The target is a bacterial protein containing DUF497, a domain of unknown function, and the sequence used here may be only part of the full protein. The binding site takes in its N-terminal segment, an exposed strand and the neighboring helices and loops. The binder is a nanobody, numbered sequentially along its chain rather than by an antibody scheme. All structures and binding outcomes described here are computed, not measured.

Target sequence: MLFLYHLDVEFEFDPQKNETNKEKHSIDFETVKKLWAGFSVEFAVEHPIENRFAIIGKIEGKFYTAIYTLREERIRIISCRRSRTKEIKLYEKNFQKTKNT

Starting nanobody: QVQLQESGGGLVQPGGSLRLSCAASGRIPSDNYMSWFRQAPGKEREFVAVAGSIGGYIFYADSVQGRFTVSRDDAKNTVYLQMNSLKPEDTAVYYCAIKILLDDGILVTYWGQGTQVTVSS

Co-folded model of the target and the binder:
Amino acid sequence: MLFLYHLDVEFEFDPQKNETNKEKHSIDFETVKKLWAGFSVEFAVEHPIENRFAIIGKIEGKFYTAIYTLREERIRIISCRRSRTKEIKLYEKNFQKTKNT
Amino acid sequence: QVQLQESGGGLVQPGGSLRLSCAASGRIPSDNYMSWFRQAPGKEREFVAVAGSIGGYIFYADSVQGRFTVSRDDAKNTVYLQMNSLKPEDTAVYYCAIKILLDDGILVTYWGQGTQVTVSS
């Protein structure tokens, strides 16, 4: 249920974390927003202080996994990196290619 | 495992009406949320409306409240968007999406291909 209340896809992020992520993982958080505009697989992740979620998707043919939290009606992007093998398998297990019709 | 097929888009004059349909096929749990989004050229995709399968949950973006009505035929896993009093700013590709929560807490979101709605005089 909690996943569905953020259907208004508005974003925020810490600019300093965005710069660190770009340096470490070669992707900035503006680009990461594209994960919410396509087929995706999400799940809750453990965090000692707040509810966090992972989203797995593709951007320009590459797999990415982002961590986010929910701030009222906004998605707060925390980090994003290339997806690991287990995450790619989870994505592919649930993916269906678009039909020609 | 899930496919979405949108239909009903087209060209319409300001003040006119259109009805969009989106049928979901495949293995679809009874508790799911189907929603409409839209994307105008050069803009980010934006939420339009959502309808839950159980409990009748319905919610609209402020920009369409009172003009658009979302509804479902749960037996067919089909969501509809009745669009009345259309304005040029409603011009966009309209996308259907379905959010499905799997048994182990995995949330999967599937998207349709989109249907073009153009409101022009």

In the starting model, the nanobody's CDR3 lies along the target strand, with Leu107 and Thr109 hydrogen bonding, backbone to backbone, to target Glu42 and Ser40. Every change below is in the nanobody, and each variant is compared with its parent, the best design up to that point.

The first change is L107R. Besides its backbone bond, Leu107 rests its side chain against target Glu42. The variant is predicted to bind much more weakly. No reliable binding pose emerges, so although arginine seems a natural partner for glutamate, nothing shows the two pairing here.

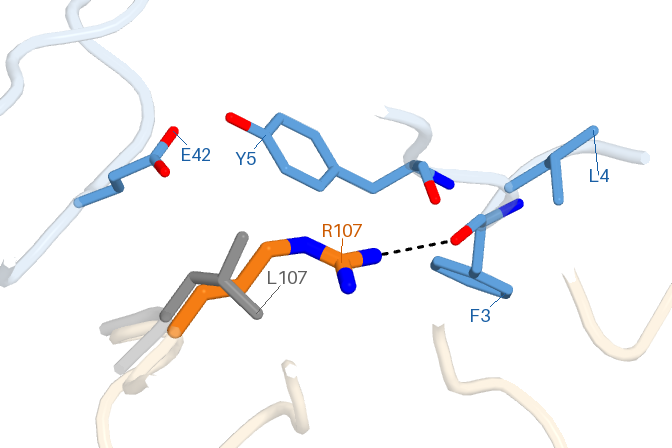
L107R near target Phe3, Leu4, Tyr5 and Glu42, with the old side chain in gray, the new one in orange and target residues in blue. In every panel, a dashed line is a polar contact in that particular model; only those that persist from model to model count as bonds in the text.

V108P replaces the adjacent valine, which lies against target Phe39 and Asn94. Predicted binding is far weaker, and the complex cannot be modelled with confidence. Proline restricts the backbone and lacks an amide hydrogen, so it probably distorts the stretch that pairs with the target strand.

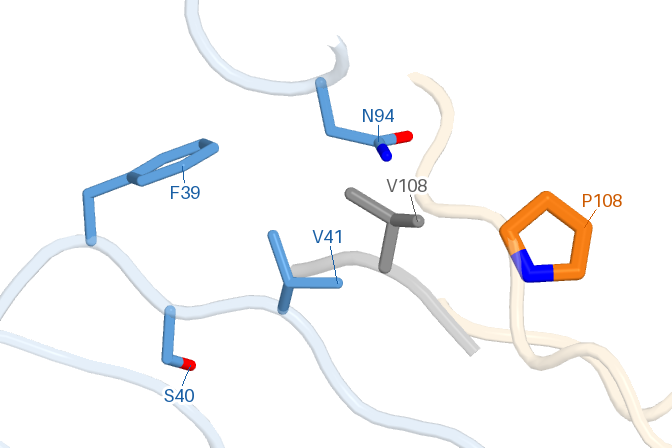
V108P with target Phe39, Ser40, Val41 and Asn94.

G105K adds a side chain where a CDR3 glycine only grazes target Glu42 and Phe43. This is predicted to be helpful, and the variant becomes the parent. Lys105 brushes the same residues, plus target Met1, Phe3 and Ala44. It forms no steady salt bridge, though its positive charge may suit the surroundings of Glu42.

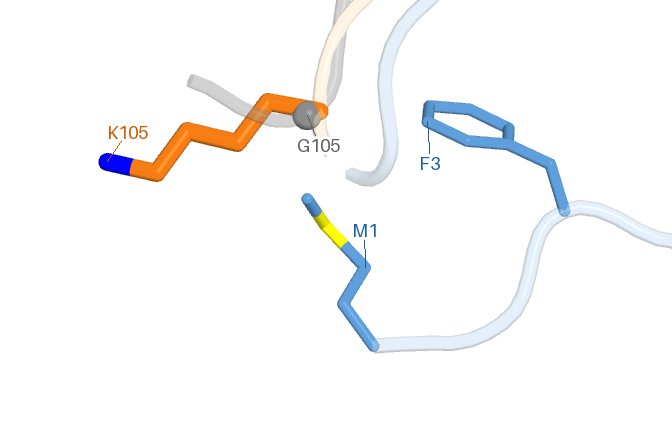
G105K beside target Met1 and Phe3.

The next variant is Y33N+F59T+V108T. In the parent, Tyr33 of CDR1 leans on target Tyr5, Phe59 of CDR2 has no lasting contact, and Val108 meets target Phe39, Val41 and Asn94. The combination is expected to reduce affinity sharply and yields no dependable pose. All three replacements are more polar, so lost hydrophobic packing is plausible, but no single one can be blamed.

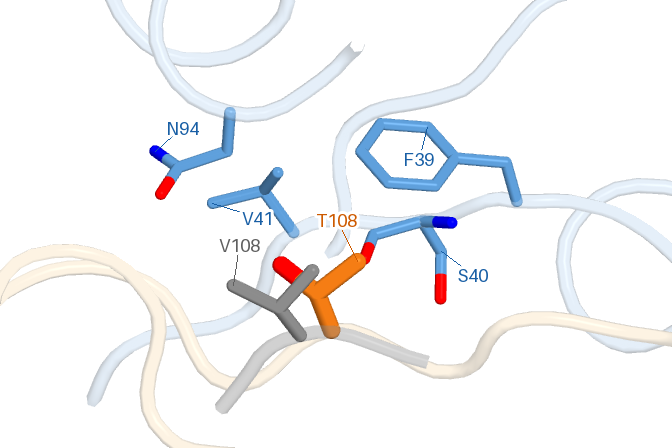
V108T, overlaid on the parent's pose, with target Phe39, Ser40, Val41 and Asn94.

L107R is now tested alongside Lys105, in a parent whose Leu107 touches target Phe3 as well as Glu42. Predicted binding is again much weaker, with no trustworthy pose. The leucine's nonpolar contact with Phe3 may be hard to give up in this background.

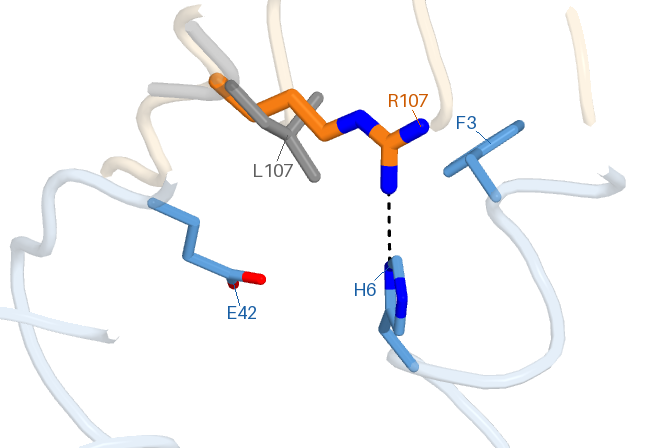
L107R with target Phe3, His6 and Glu42.

F59W+L101N+K105L alters the noncontacting Phe59, the CDR3 leucine that sits against target Phe3, and the lysine that skims Glu42 and its neighbors. The variant is predicted to bind far more weakly, and its position on the target is unresolved. Losing either the packing on Phe3 or the positive charge could contribute, as could the bulkier tryptophan.

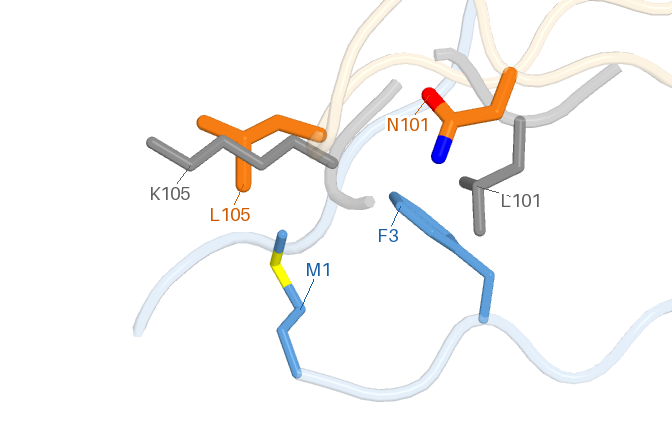
K105L and L101N, overlaid on the parent's pose, near target Met1 and Phe3.

Y33L+I54E+L107R involves all three CDRs. Tyr33 contacts target Tyr5, Ile54 has no steady partner, and Leu107 lies on target Phe3 and Glu42. Together these changes are predicted to strengthen binding, and all three pass into the new parent.

Arg107 keeps the backbone bond to Glu42, forms salt bridges with target Asp8 and Glu42, and hydrogen bonds to the backbone of target Phe3, Leu4 and His6. It thus links the target's N-terminal segment to the strand. Leu33 packs against target Leu4 and Tyr5, while Glu54 makes no lasting contact. Nanobody Asp31 gains a hydrogen bond to target Tyr5, and Phe47 and Tyr57 settle against target Val9 and Leu7, respectively.

Since L107R alone was predicted to be harmful, its value appears to depend on context. Perhaps the smaller residue at 33 lets the N-terminal segment settle around the arginine, but the roles of Y33L and I54E are not separated.

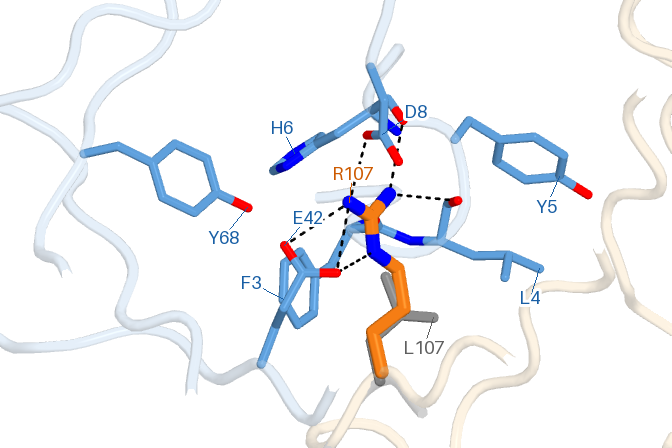
L107R among target Phe3, Leu4, Tyr5, His6, Asp8, Glu42 and Tyr68.

D31T replaces the CDR1 aspartate that hydrogen bonds to target Tyr5. It is predicted to be harmless but no real gain, so the parent stays. Thr31 only skims target Met1, Leu4 and Tyr5, while nanobody Tyr57 comes to rest on Tyr5. The hydrogen bond seems dispensable, or else the new packing offsets its loss.

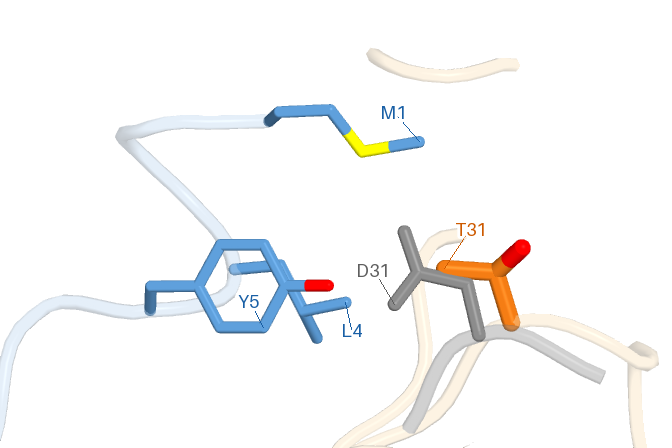
D31T near target Met1, Leu4 and Tyr5.

V108A trims the valine seated against target Phe39, Val41 and Asn94. This variant is predicted to bind more weakly. Alanine makes only glancing contact with target Phe39, Ser40 and Val41, although nanobody Leu102 now reaches Asn94. Valine probably suits the position because it both fills this largely hydrophobic patch and favors an extended backbone.

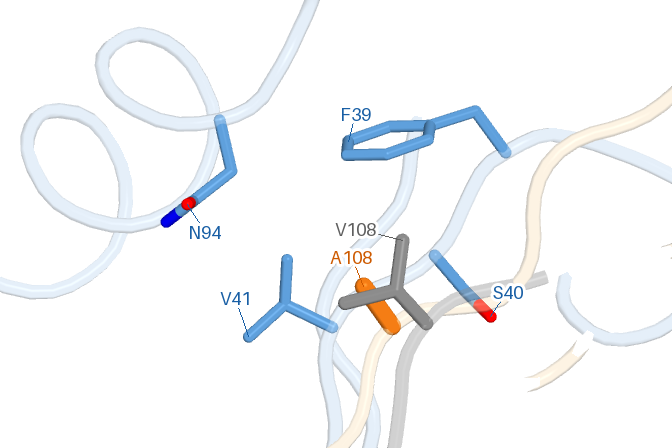
V108A with target Phe39, Ser40, Val41 and Asn94.

K99R changes the CDR3 lysine that forms a salt bridge with target Asp8. The change is expected to reduce affinity greatly, and no convincing pose remains. The charge is the same, so shape is the likelier problem: a broad guanidinium group may not fit where Arg107 already approaches Asp8.

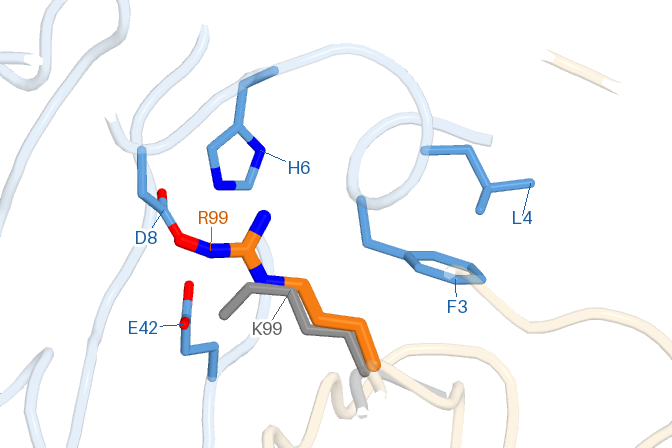
K99R with target Phe3, Leu4, His6, Asp8 and Glu42.

In D31H+Y57D+L101R, the outgoing nanobody residues contact target Tyr5, Leu7 and Phe3, respectively. Predicted binding is much weaker, and the model settles on no credible arrangement. Placing charges where tyrosine and leucine covered nonpolar side chains is a likely cost, though the changes cannot be judged individually.

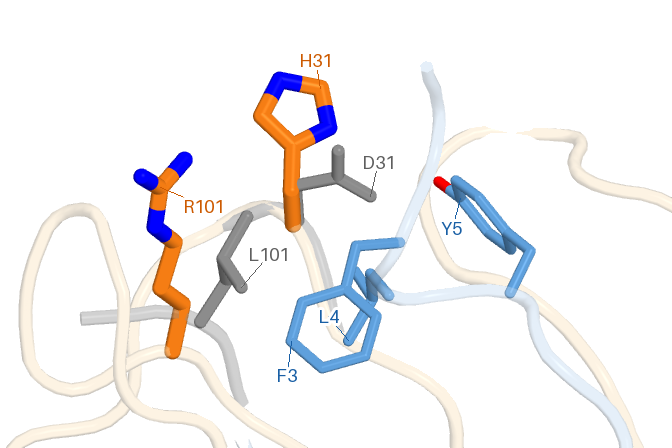
D31H and L101R, overlaid on the parent's pose, near target Phe3, Leu4 and Tyr5.

N32I+F59Y+R107Y replaces an asparagine that grazes target Leu4, a phenylalanine now lying on target Leu7, and the arginine that links the N-terminal segment to Glu42. The set is predicted to be very harmful, and the pose shifts. Ile32 has no steady contact, while Tyr59 stays on Leu7. Tyr107 touches target Leu2 and Glu42 and keeps the strand pairing, but lacks the arginine's salt bridges and its bonds to the N-terminal backbone. Nanobody Asp31, Phe47 and Tyr57 lose contacts too, and Lys99 gains a salt bridge with Glu42. The missing arginine network is a plausible cause, though this variant does not isolate it.

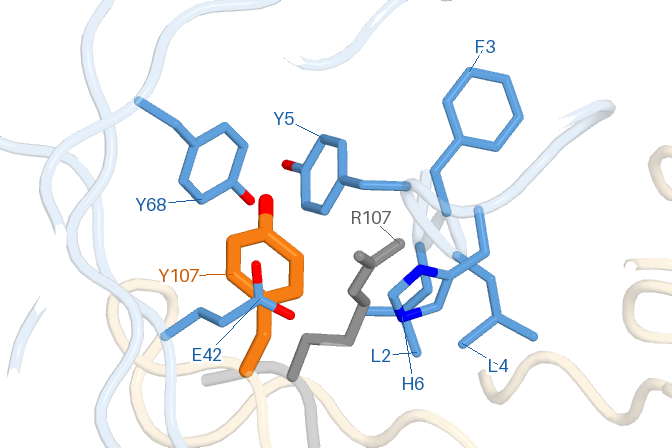
R107Y with target Leu2, Phe3, Leu4, Tyr5, His6, Glu42 and Tyr68.

D31S+L33Y+Y110L acts on the aspartate bonded to target Tyr5, the leucine against target Leu4 and Tyr5, and a CDR3 tyrosine resting on target Phe39. The variant is predicted to bind more weakly. Ser31 makes no steady contact, Tyr33 keeps only Leu4, and Leu110 meets target Phe39 and Thr98. The nanobody's first residues gain contacts with the target's C-terminal tail, but Tyr57 leaves target Leu7 and Arg107 loses its bond to the Leu4 backbone. That loss fits the idea that tyrosine at 33 hinders the arginine, without proving it.

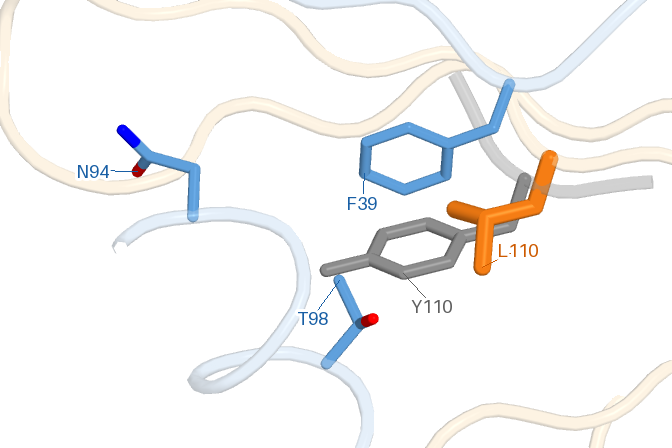
Y110L with target Phe39, Asn94 and Thr98.

Next comes L33G+I106T+T109M. Leu33 packs on target Leu4 and Tyr5, Ile106 lightly touches target Val41, Glu42 and Leu90, and Thr109 pairs with the backbone of target Ser40. Predicted binding is far weaker, with no reliable pose. Glycine removes the side chain at 33, and methionine may support the paired strand less well than the branched threonine, but the cause remains uncertain.

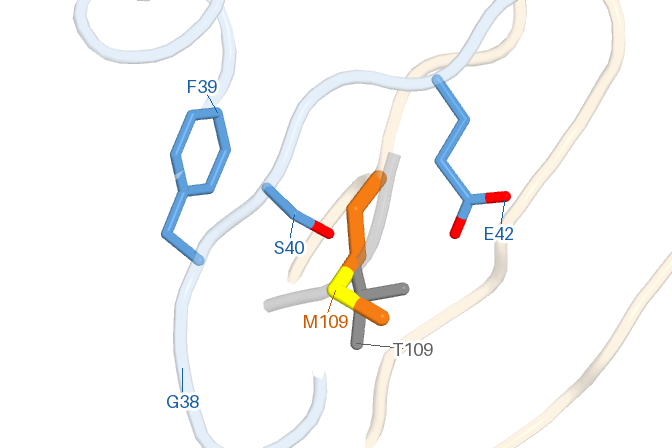
T109M with target Gly38, Phe39, Ser40 and Glu42.

V50N puts a polar residue in place of a CDR2 valine that just reaches target Leu7. It is expected to enhance affinity, and the variant becomes the parent. Asn50 touches Leu7 just as lightly. Nanobody Tyr57 moves from Leu7 to target Tyr5, Asp31 loses its hydrogen bond, and Arg107 gives up its salt bridge with target Asp8. These contacts do not explain the gain.

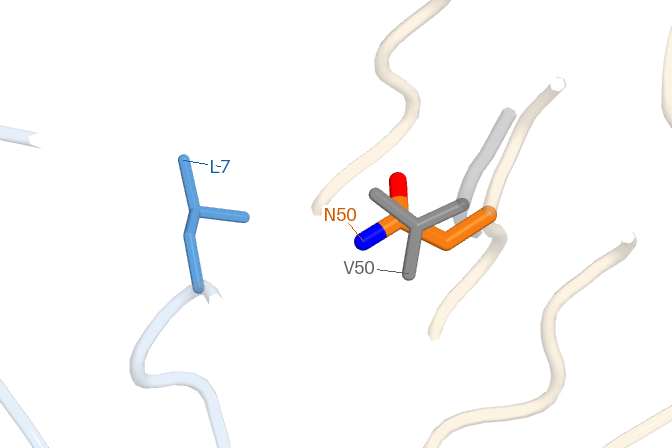
V50N beside target Leu7.

K105Y exchanges the lysine that brushes target Phe3, Glu42, Phe43 and Ala44 for an aromatic residue. This is predicted to be harmful. Tyrosine skims the same residues, while nanobody Leu33 picks up packing on target Leu4. With lysine favored over both glycine and tyrosine, charge probably matters more than bulk here.

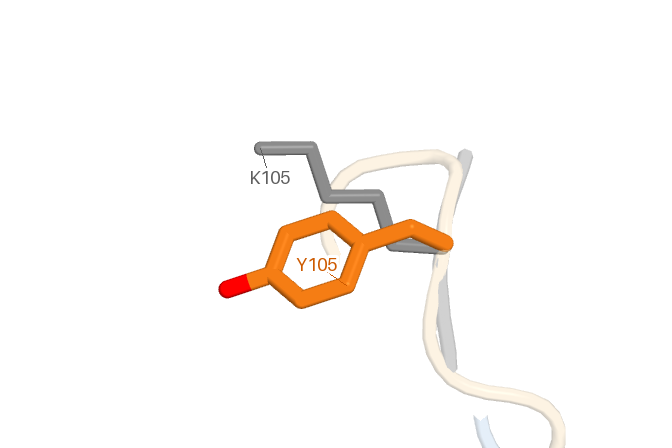
Close-up of K105Y, with no target residue near enough to be drawn.

R107Y is then made by itself, replacing the arginine that forms a salt bridge with target Glu42 and bonds to the backbone of target Phe3, Leu4 and His6. The variant is predicted to bind much more weakly. Tyrosine keeps the strand pairing and packs on Leu4 and Glu42, but makes none of those side-chain bonds. Nanobody Lys99 switches from target Asp8 to Glu42, and Tyr57 and Leu101 lose their packing. This isolated change suggests that the arginine organizes the surrounding interface.

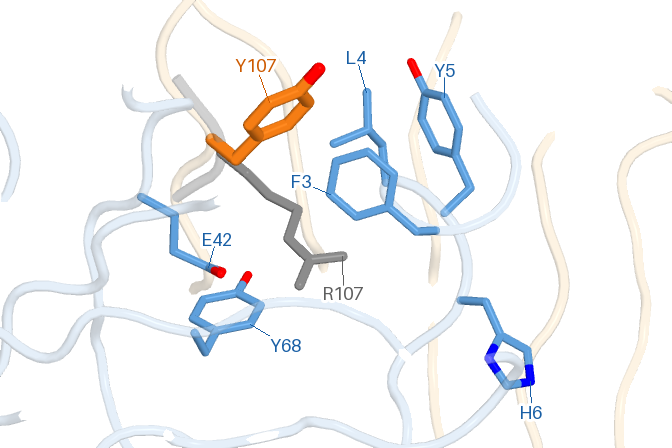
R107Y with target Phe3, Leu4, Tyr5, His6, Glu42 and Tyr68.

The best design overall is Y33L+V50N+I54E+G105K+L107R. It has a confidently modelled interface and is predicted to bind far more tightly than the starting nanobody.

Final nanobody: QVQLQESGGGLVQPGGSLRLSCAASGRIPSDNLMSWFRQAPGKEREFVANAGSEGGYIFYADSVQGRFTVSRDDAKNTVYLQMNSLKPEDTAVYYCAIKILLDDKIRVTYWGQGTQVTVSS

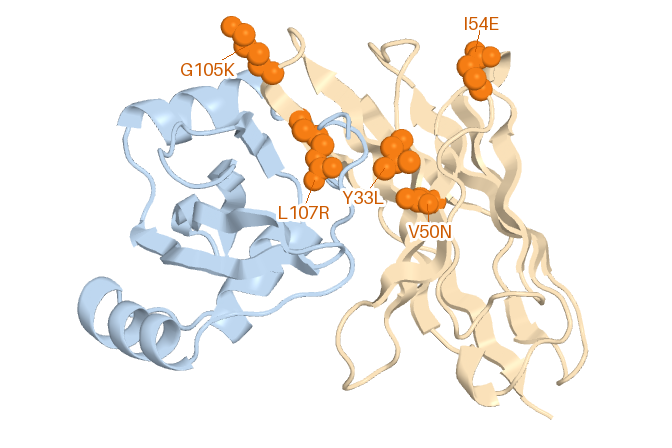
The final complex, with the target in pale blue, the nanobody in pale orange and the side chains that differ from the start as orange spheres.

Against this target, the predictions favor a CDR3 whose residues 107 and 109 pair with the backbone of target Glu42 and Ser40. Between them, valine at 108 covers target Phe39 and Val41. Nanobody Tyr110 and Trp111 continue the contact over target Phe39, Gly38 and Ala37, with framework Arg45 also on Ala37.

Near the target's acidic residues, the predictions favor specific positive side chains: lysine at 99 for Asp8, lysine at 105 loosely near Glu42, and arginine at 107 to join Glu42 to the N-terminal backbone. That arginine is favored only in designs that also carry Leu33 and Glu54. The target's nonpolar N-terminal residues are met by nanobody Leu33, Phe47, Tyr57 and Leu101. Asparagine is preferred to valine at 50 for unclear reasons, and position 31 accepts threonine.

The changes to avoid, by these predictions, are proline or alanine at 108, arginine at 99, and tyrosine at 105 or 107. Making the hydrophobic contact residues polar or charged also looks unfavorable, although that evidence comes only from combined changes.